Nanobody variants against a molluscan mitochondrial glutaredoxin-2

The starting design is a 119-residue nanobody that sits against mitochondrial glutaredoxin-2 from a mollusc, using all three CDR loops and part of its framework. All structures and binding outcomes here are computed predictions, not measurements.

Target sequence: MRSKLKLVAKKVVIYSKPGCPYCTMAKGIFTKFYLGKGDLDDEDYEVIELTKLPNGSQVQAELAKMTHARTVPRVFINGKCVGGGSETEQLHKTKQLGQMLKSK

Starting binder sequence: EVQLVESGGGLVQPGGSLTLSCAASGFDFSDYAMAWYRQAPGKKRELVAGIGILGGTNYMDSVKGRFTISRDNAKNSVYLQMNSLRAEDTAVYYCATSLLYEGEYSDVWGQGTLVTVSS

Modelled complex:
Amino acid sequence: MRSKLKLVAKKVVIYSKPGCPYCTMAKGIFTKFYLGKGDLDDEDYEVIELTKLPNGSQVQAELAKMTHARTVPRVFINGKCVGGGSETEQLHKTKQLGQMLKSK
Amino acid sequence: EVQLVESGGGLVQPGGSLTLSCAASGFDFSDYAMAWYRQAPGKKRELVAGIGILGGTNYMDSVKGRFTISRDNAKNSVYLQMNSLRAEDTAVYYCATSLLYEGEYSDVWGQGTLVTVSS
Repeated sequence: MRSKLKLVAKKVVIYSKPGCPYCTMAKGIFTKFYLGKGDLDDEDYEVIELTKLPNGSQVQAELAKMTHARTVPRVFINGKCVGGGSETEQLHKTKQLGQMLKSK
Repeated sequence: EVQLVESGGGLVQPGGSLTLSCAASGFDFSDYAMAWYRQAPGKKRELVAGIGILGGTNYMDSVKGRFTISRDNAKNSVYLQMNSLRAEDTAVYYCATSLLYEGEYSDVWGQGTLVTVSS
């Protein structure tokens, strides 16, 4: 089944739930180190809080098909899932995250 | 052409072990998460285990501690080590991924390999 979700159309899209520590960590890495610093503009960064969506469980089910993981956060860069909070942190600490934000 | 080819299924006694392999071709394997699903007769296909591009794994509750997913990007292969097999693990096992193609994700499935756990 194909996914036609505009939800991965921006350079960075994070699917999140409030109160999730790994979701907070992933968002914080982008906001503290990348957003507004020449690497990532506000219009290229989107956080989608699943609990605020009327169809949030349907969106989460589609994310599981796309990424083969049910957990949050789901972090997409250039339309491809890099994982959750731990993977985002790993990419940041190894200097790979900034490189991915500059690539297409 | 994109292909996923599973192997390693067979008949095994309860408590036994099997290793499933999946050979992938036709896409940039290291850019995509890989997964094993299974489908028992009369039941819905279910996600057994997934592995992300950085090697992070996830498992369904009933197989956690018994099954191990792994990947070898140099061989374009993903594996499922199944230990302590039980009758309820009997199913056709499918290797799967979801590829970003022309701005859309599309599911790709192998043909499946049968695992039968029987005393």

Numbering runs sequentially along each chain and follows no antibody scheme. Binder A35, Y37, L47, N58 and S98 gather around H68, in a target loop. In CDR1, D31 forms a salt bridge with target K80. In CDR2, I53 rests on target V82, and L54 lies against a target helix. CDR3 covers target M66 and G79 and reaches the target's N-terminal end.

Every edit is made in the binder, and each variant is built on and compared with the best design so far, called the template.

1. In CDR3, D107 only grazes target M1 and K65. After D107G, is the binder predicted to bind more or less avidly? More avidly, it seems. G107 makes a backbone-to-backbone hydrogen bond with target M1, perhaps because glycine's flexibility lets the chain turn toward it. This variant becomes the template.

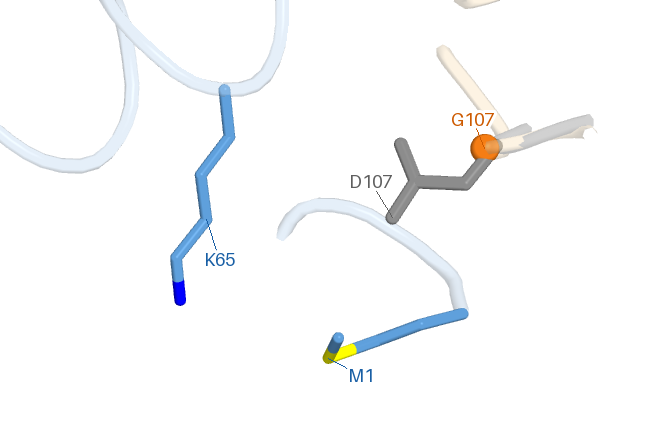
D107G beside target M1 and K65, with the old side chain gray, the new residue orange and target residues blue. The close-ups each come from a single predicted structure, whose polar contacts are dashed; some don't hold up in repeat predictions, and the text doesn't count them.

2. Binder L100, in CDR3, rests against target G79 and K80. Does L100E help, hurt or make no difference? It hurts predicted binding. E100 keeps only a glancing contact with target G79 and forms no salt bridge with the neighboring lysine. This spot probably rewards nonpolar packing more than an added charge.

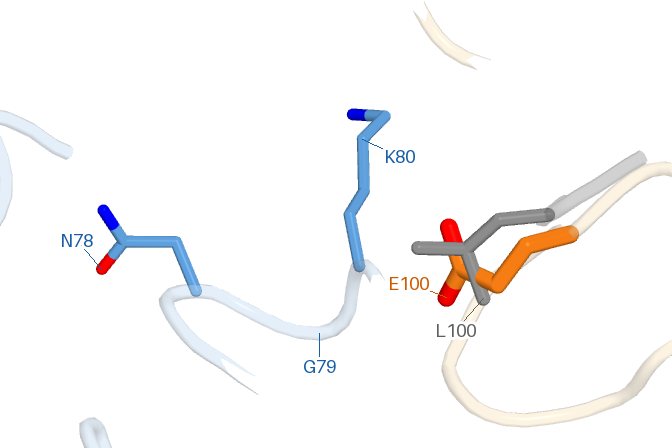
L100E with target N78, G79 and K80.

3. In CDR3, T97 brushes target H68, and E104 brushes target R2 and K6. Binder Y105 nestles against target L7, M66 and F76 and hydrogen-bonds to the backbones of S3, G79 and C81. Can T97H, E104W and Y105F together be regarded as beneficial? No, they are predicted to be highly detrimental. No reliable binding arrangement emerges, and this variant alone cannot apportion the blame.

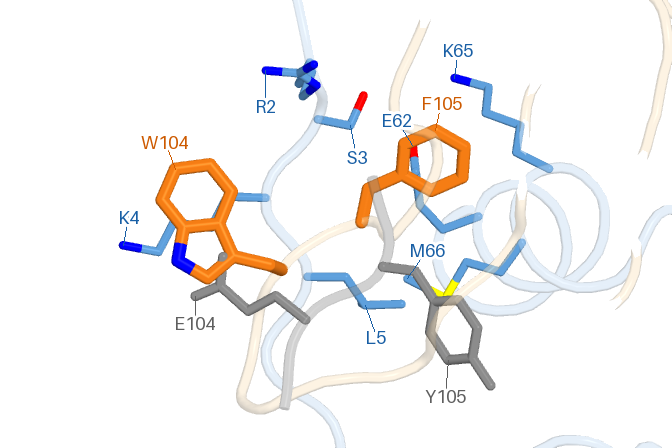
Y105F and E104W with target R2, S3, K4, K65 and M66.

4. Y105W puts a larger ring in place of the tyrosine lying against target L7, M66 and F76. What does it do to predicted affinity? It lowers it sharply. W105 retains target S3, L7 and M66 but loses F76 and the hydrogen bonds to G79 and C81, while binder L100 slips off target K80. The indole apparently cannot reproduce tyrosine's fit and bonding geometry.

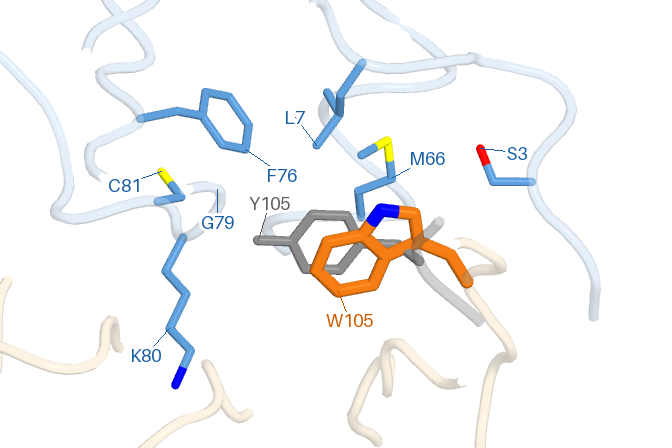
Y105W with target S3, L7, M66, F76, G79 and C81.

5. Y105L offers the same patch, around target L7, M66 and G79, a smaller aliphatic side chain. Should the binder now bind more or less avidly? Far less avidly, the prediction suggests. The binder cannot be placed with confidence. Leucine is hydrophobic, but it lacks the flat ring and hydroxyl that likely secure tyrosine here.

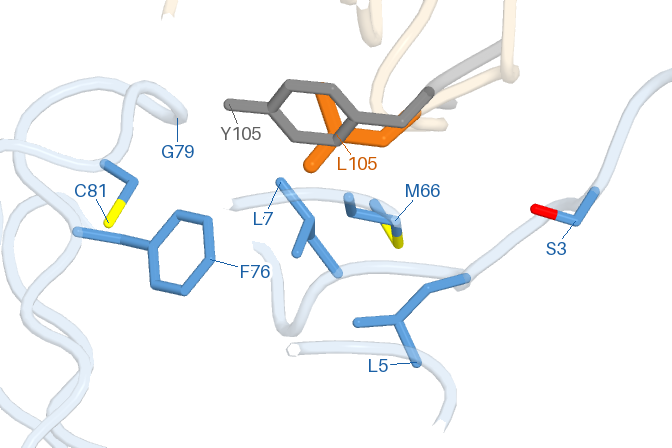
Y105L with target L7, M66, F76, G79 and C81.

6. In CDR3, S98 touches target M66 and hydrogen-bonds to target H68 and the K65 backbone. How does S98M rate: helpful, harmful or neutral? Very harmful to modelled binding. M98 lies against target S3 and M66, but the hydrogen bonds are gone. A long nonpolar chain seems a poor substitute for a small hydroxyl-bearing one so close to the target backbone.

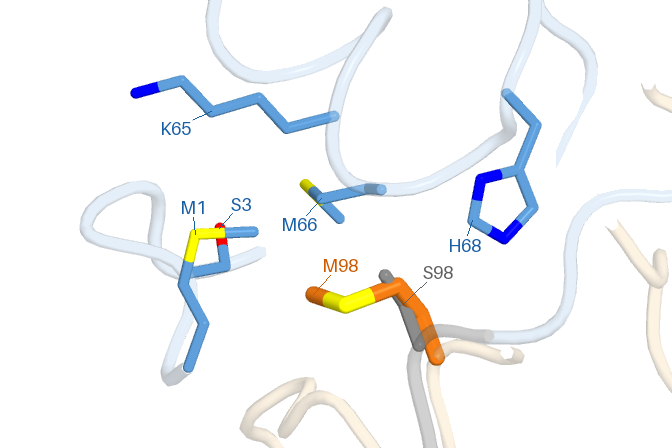
S98M with target S3, K65, M66 and H68.

7. Binder S106, in CDR3, makes only faint contact with target M1 and R2. Can S106G be counted as good for engaging the target? No, the computed effect is strongly detrimental, and no dependable complex results. Such light contacts do not explain the loss, though glycine might loosen the backbone next to binder Y105.

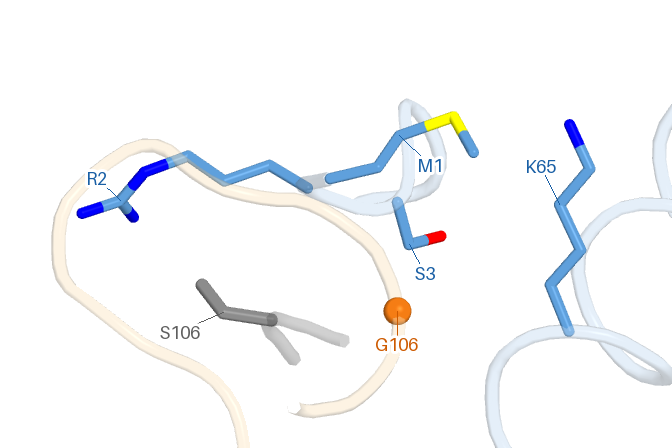
S106G overlaid on the template's pose, with target M1, R2, S3 and K65.

8. In CDR1, A33 sits just within reach of target T67 and H68. What does A33Y do to the expected affinity? It lowers it greatly. The binder finds no clear seat on the target, plausibly because a tyrosine ring needs more room than this part of the interface allows.

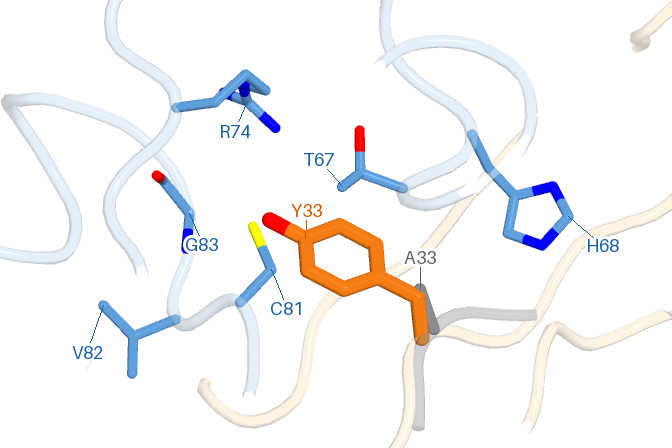
A33Y with target T67, H68, R74 and V82.

9. Binder Y32 (CDR1) skims target K80, binder L54 (CDR2) leans on target E87 and L91, and binder A96 (CDR3) skims target H68. After Y32Q, L54Y and A96V, is binding more or less avid? Much less avid, by prediction. The binder's placement becomes uncertain. Added bulk at position 54 or 96 could be responsible, but the three effects cannot be separated.

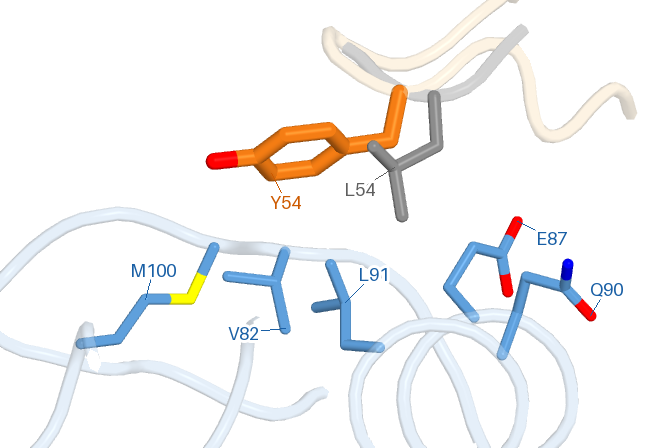
L54Y with target V82, E87, Q90 and L91.

10. Y105M swaps the ring that contacts target L7, M66 and F76 for a flexible chain. Does it help, hurt or leave things level? It is predicted to hurt badly, leaving no trustworthy docked structure. Methionine can adapt to many hydrophobic surfaces, but presumably cannot replace tyrosine's combination of ring packing and hydrogen bonding.

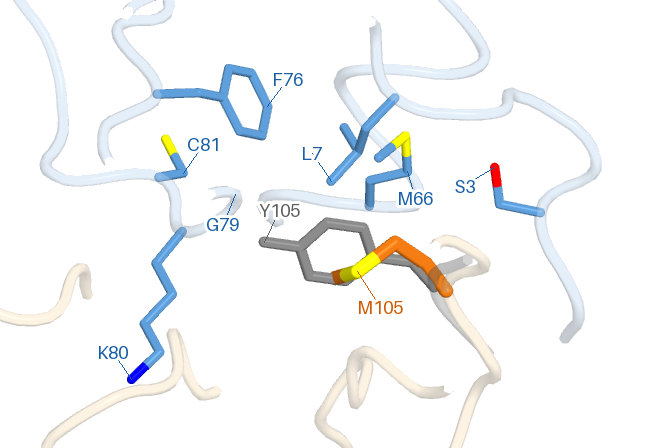
Y105M with target L7, M66, F76, G79 and C81.

11. In CDR1, D31 pairs with K80 on a target strand. Can D31Y be considered beneficial? No, it is very detrimental to predicted binding. Y31 hardly reaches the lysine, and the salt bridge disappears. That suggests the charge pair contributes something an aromatic ring does not replace.

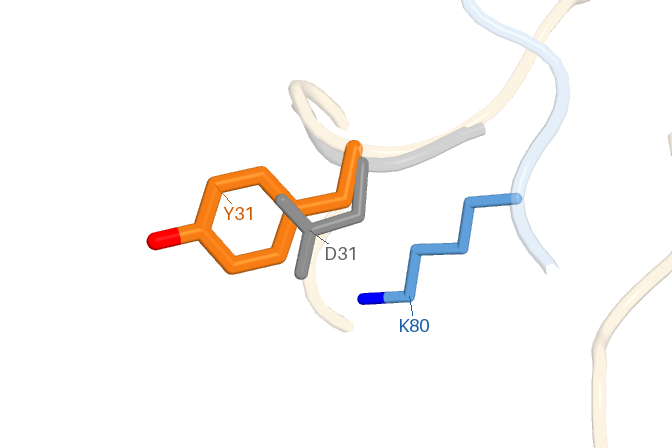
D31Y with target K80.

12. In CDR2, N58 touches target A69 and hydrogen-bonds to the H68 backbone. Binder S98 bonds to target K65 and H68, and binder G107 to target M1. What do N58D, S98T and G107D together do to affinity? They raise it, as modelled. D58 keeps target A69 and gains a salt bridge with target R70 and a hydrogen bond to its backbone. T98 holds target M66 and H68 without the K65 bond, and the restored D107 forms a salt bridge with target R2. Elsewhere, binder Y32, Y59 and L100 pick up target K80, R70 and V8 respectively, while binder Y105 leaves target F76. The new charge pairs may drive the gain, although no single edit can be credited. All three enter the template, undoing D107G.

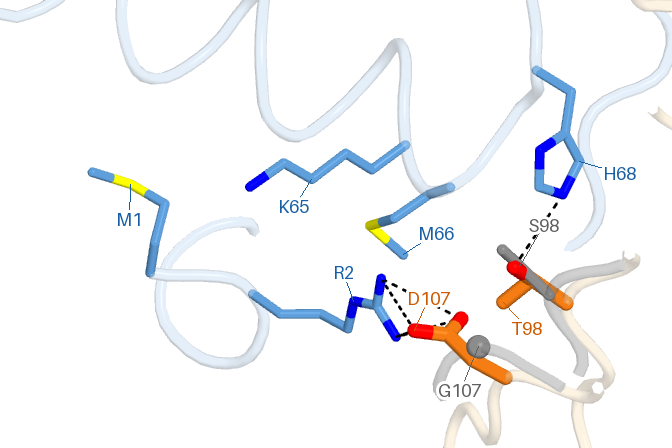
S98T and G107D with target M1, R2, K65, M66 and H68.

13. In CDR2, G52 has no consistent contact with the target. After G52S, is the binder expected to hold on more or less avidly? More avidly, it appears. S52 meets target E87 and hydrogen-bonds to it, and binder L54 now also touches target Q90. A small hydroxyl seems well suited to reaching this acidic helix residue without crowding. The edit joins the template.

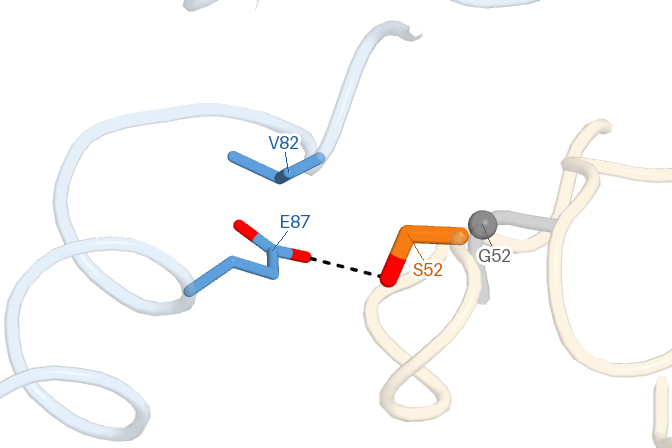
G52S with target V82 and E87.

14. Binder Y105 now lies against target L7, V8, M66 and G79, with a hydrogen bond to the G79 backbone. Is Y105F on its own helpful, harmful or neutral? Severely harmful, according to the prediction, with no convincing bound arrangement. Only the hydroxyl has been removed, which points to its hydrogen bond as a key anchor.

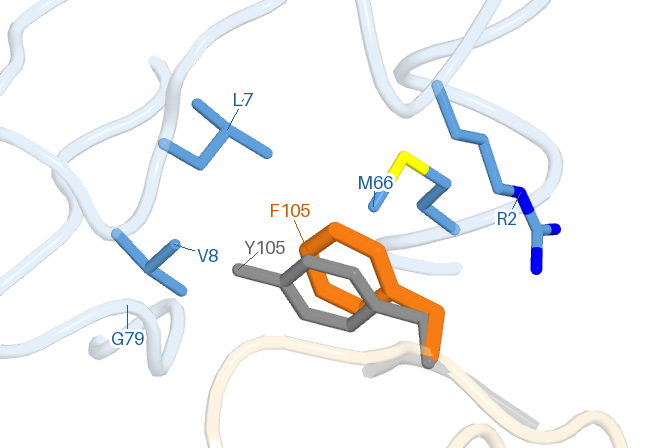
Y105F overlaid on the template's pose, with target L7, V8, M66 and G79.

15. In CDR2, G50 lightly touches target H68. Can G50P be seen as a benefit to engagement? No, it is a large computed setback. P50 presses on target H68, but binder L47 loses that contact, and binder D58 loses target A69 and its bond to the R70 backbone. A new hydrogen bond from binder T98 to the target M66 backbone does not compensate. The rigid proline probably displaces its neighbors.

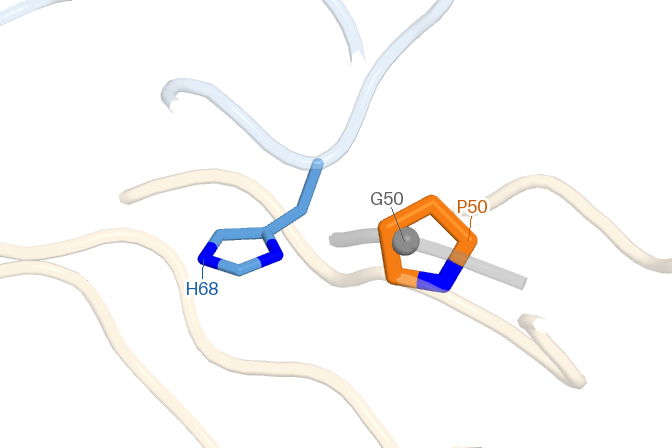
G50P with target H68.

16. Binder L54 lies along the target helix at E87, Q90 and L91. What does L54R do to predicted affinity? It lowers it steeply, and the complex is no longer well defined. Although arginine could in principle pair with the glutamate, this surface seems to prefer a compact hydrophobic side chain.

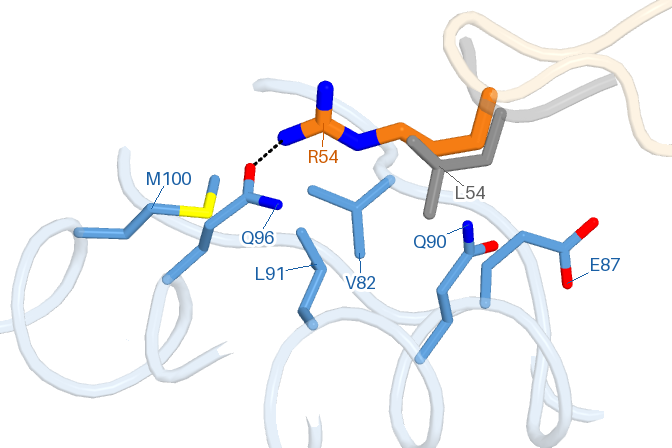
L54R with target V82, E87, Q90 and L91.

17. Binder T98 rests on target M66 and hydrogen-bonds to target H68. Following T98M, is modelled binding more or less avid? Far less avid, it seems. No credible placement remains to inspect, but the result echoes S98M and supports a need for a short, hydroxyl-bearing residue here.

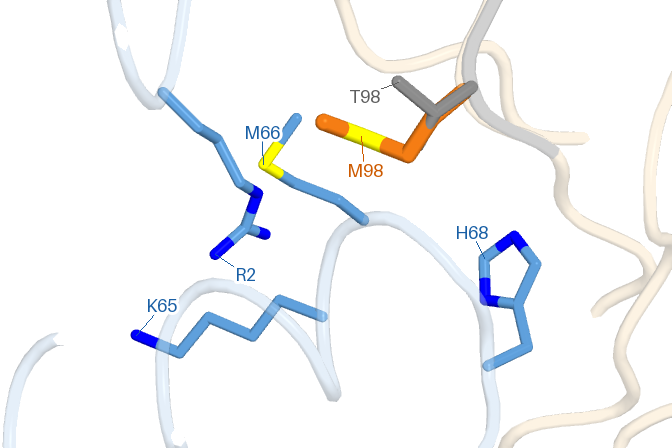
T98M with target R2, K65, M66 and H68.

18. Binder L100 now contacts target V8 and G79. Does L100Y help, hurt or change nothing? It is expected to hurt binding. Y100 touches target G79 and K80, but both it and binder Y105 are out of contact with target V8. The larger ring may disturb the hydrophobic cluster that leucine completes.

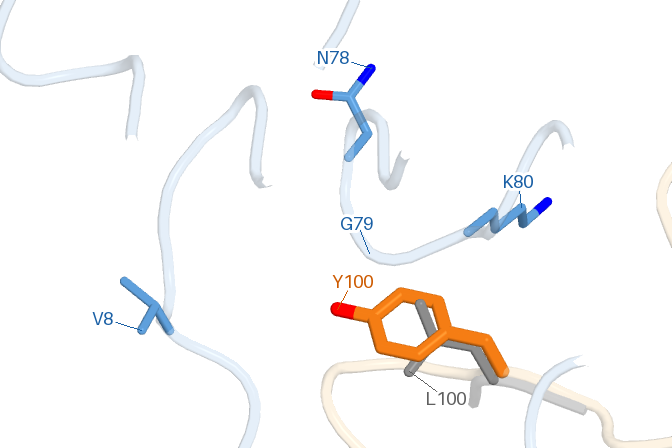
L100Y with target V8, N78, G79 and K80.

The best design overall is variant 13, which differs from the start by G52S, N58D and S98T. It ranks far above the starting design in predicted binding, and its interface is modelled with confidence.

Final binder sequence: EVQLVESGGGLVQPGGSLTLSCAASGFDFSDYAMAWYRQAPGKKRELVAGISILGGTDYMDSVKGRFTISRDNAKNSVYLQMNSLRAEDTAVYYCATTLLYEGEYSDVWGQGTLVTVSS

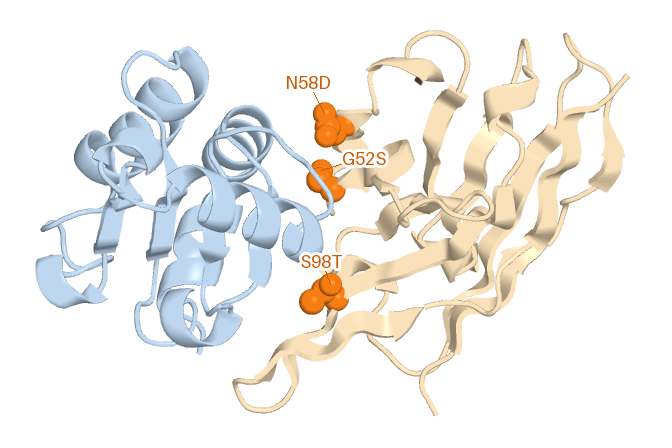
The whole final complex, with the target pale blue, the binder pale orange and the side chains that differ from the start as orange spheres.

The predictions favor a binder anchored by tyrosine at 105, its ring against target L7, V8 and M66 and its hydroxyl available to the target backbone. They also favor enclosing target H68 with binder A35, Y37, L47 and a small hydroxyl-bearing residue at 98. Leucine is the preferred residue among those tried at binder positions 54 and 100, and serine at 52 adds a hydrogen bond to target E87. Around these contacts, binder aspartates at 31, 58 and 107 meet target K80, R70 and R2, although glycine at 107 does better in the starting background.

The predictions disfavor replacing binder Y105, even with phenylalanine, as well as methionine at 98, tyrosine at 31, 33 or 100, proline at 50 and glycine at 106. Arginine at 54 and glutamate at 100 also fare poorly, which suggests that a nearby opposite charge is not reason enough to give up a well-packed leucine.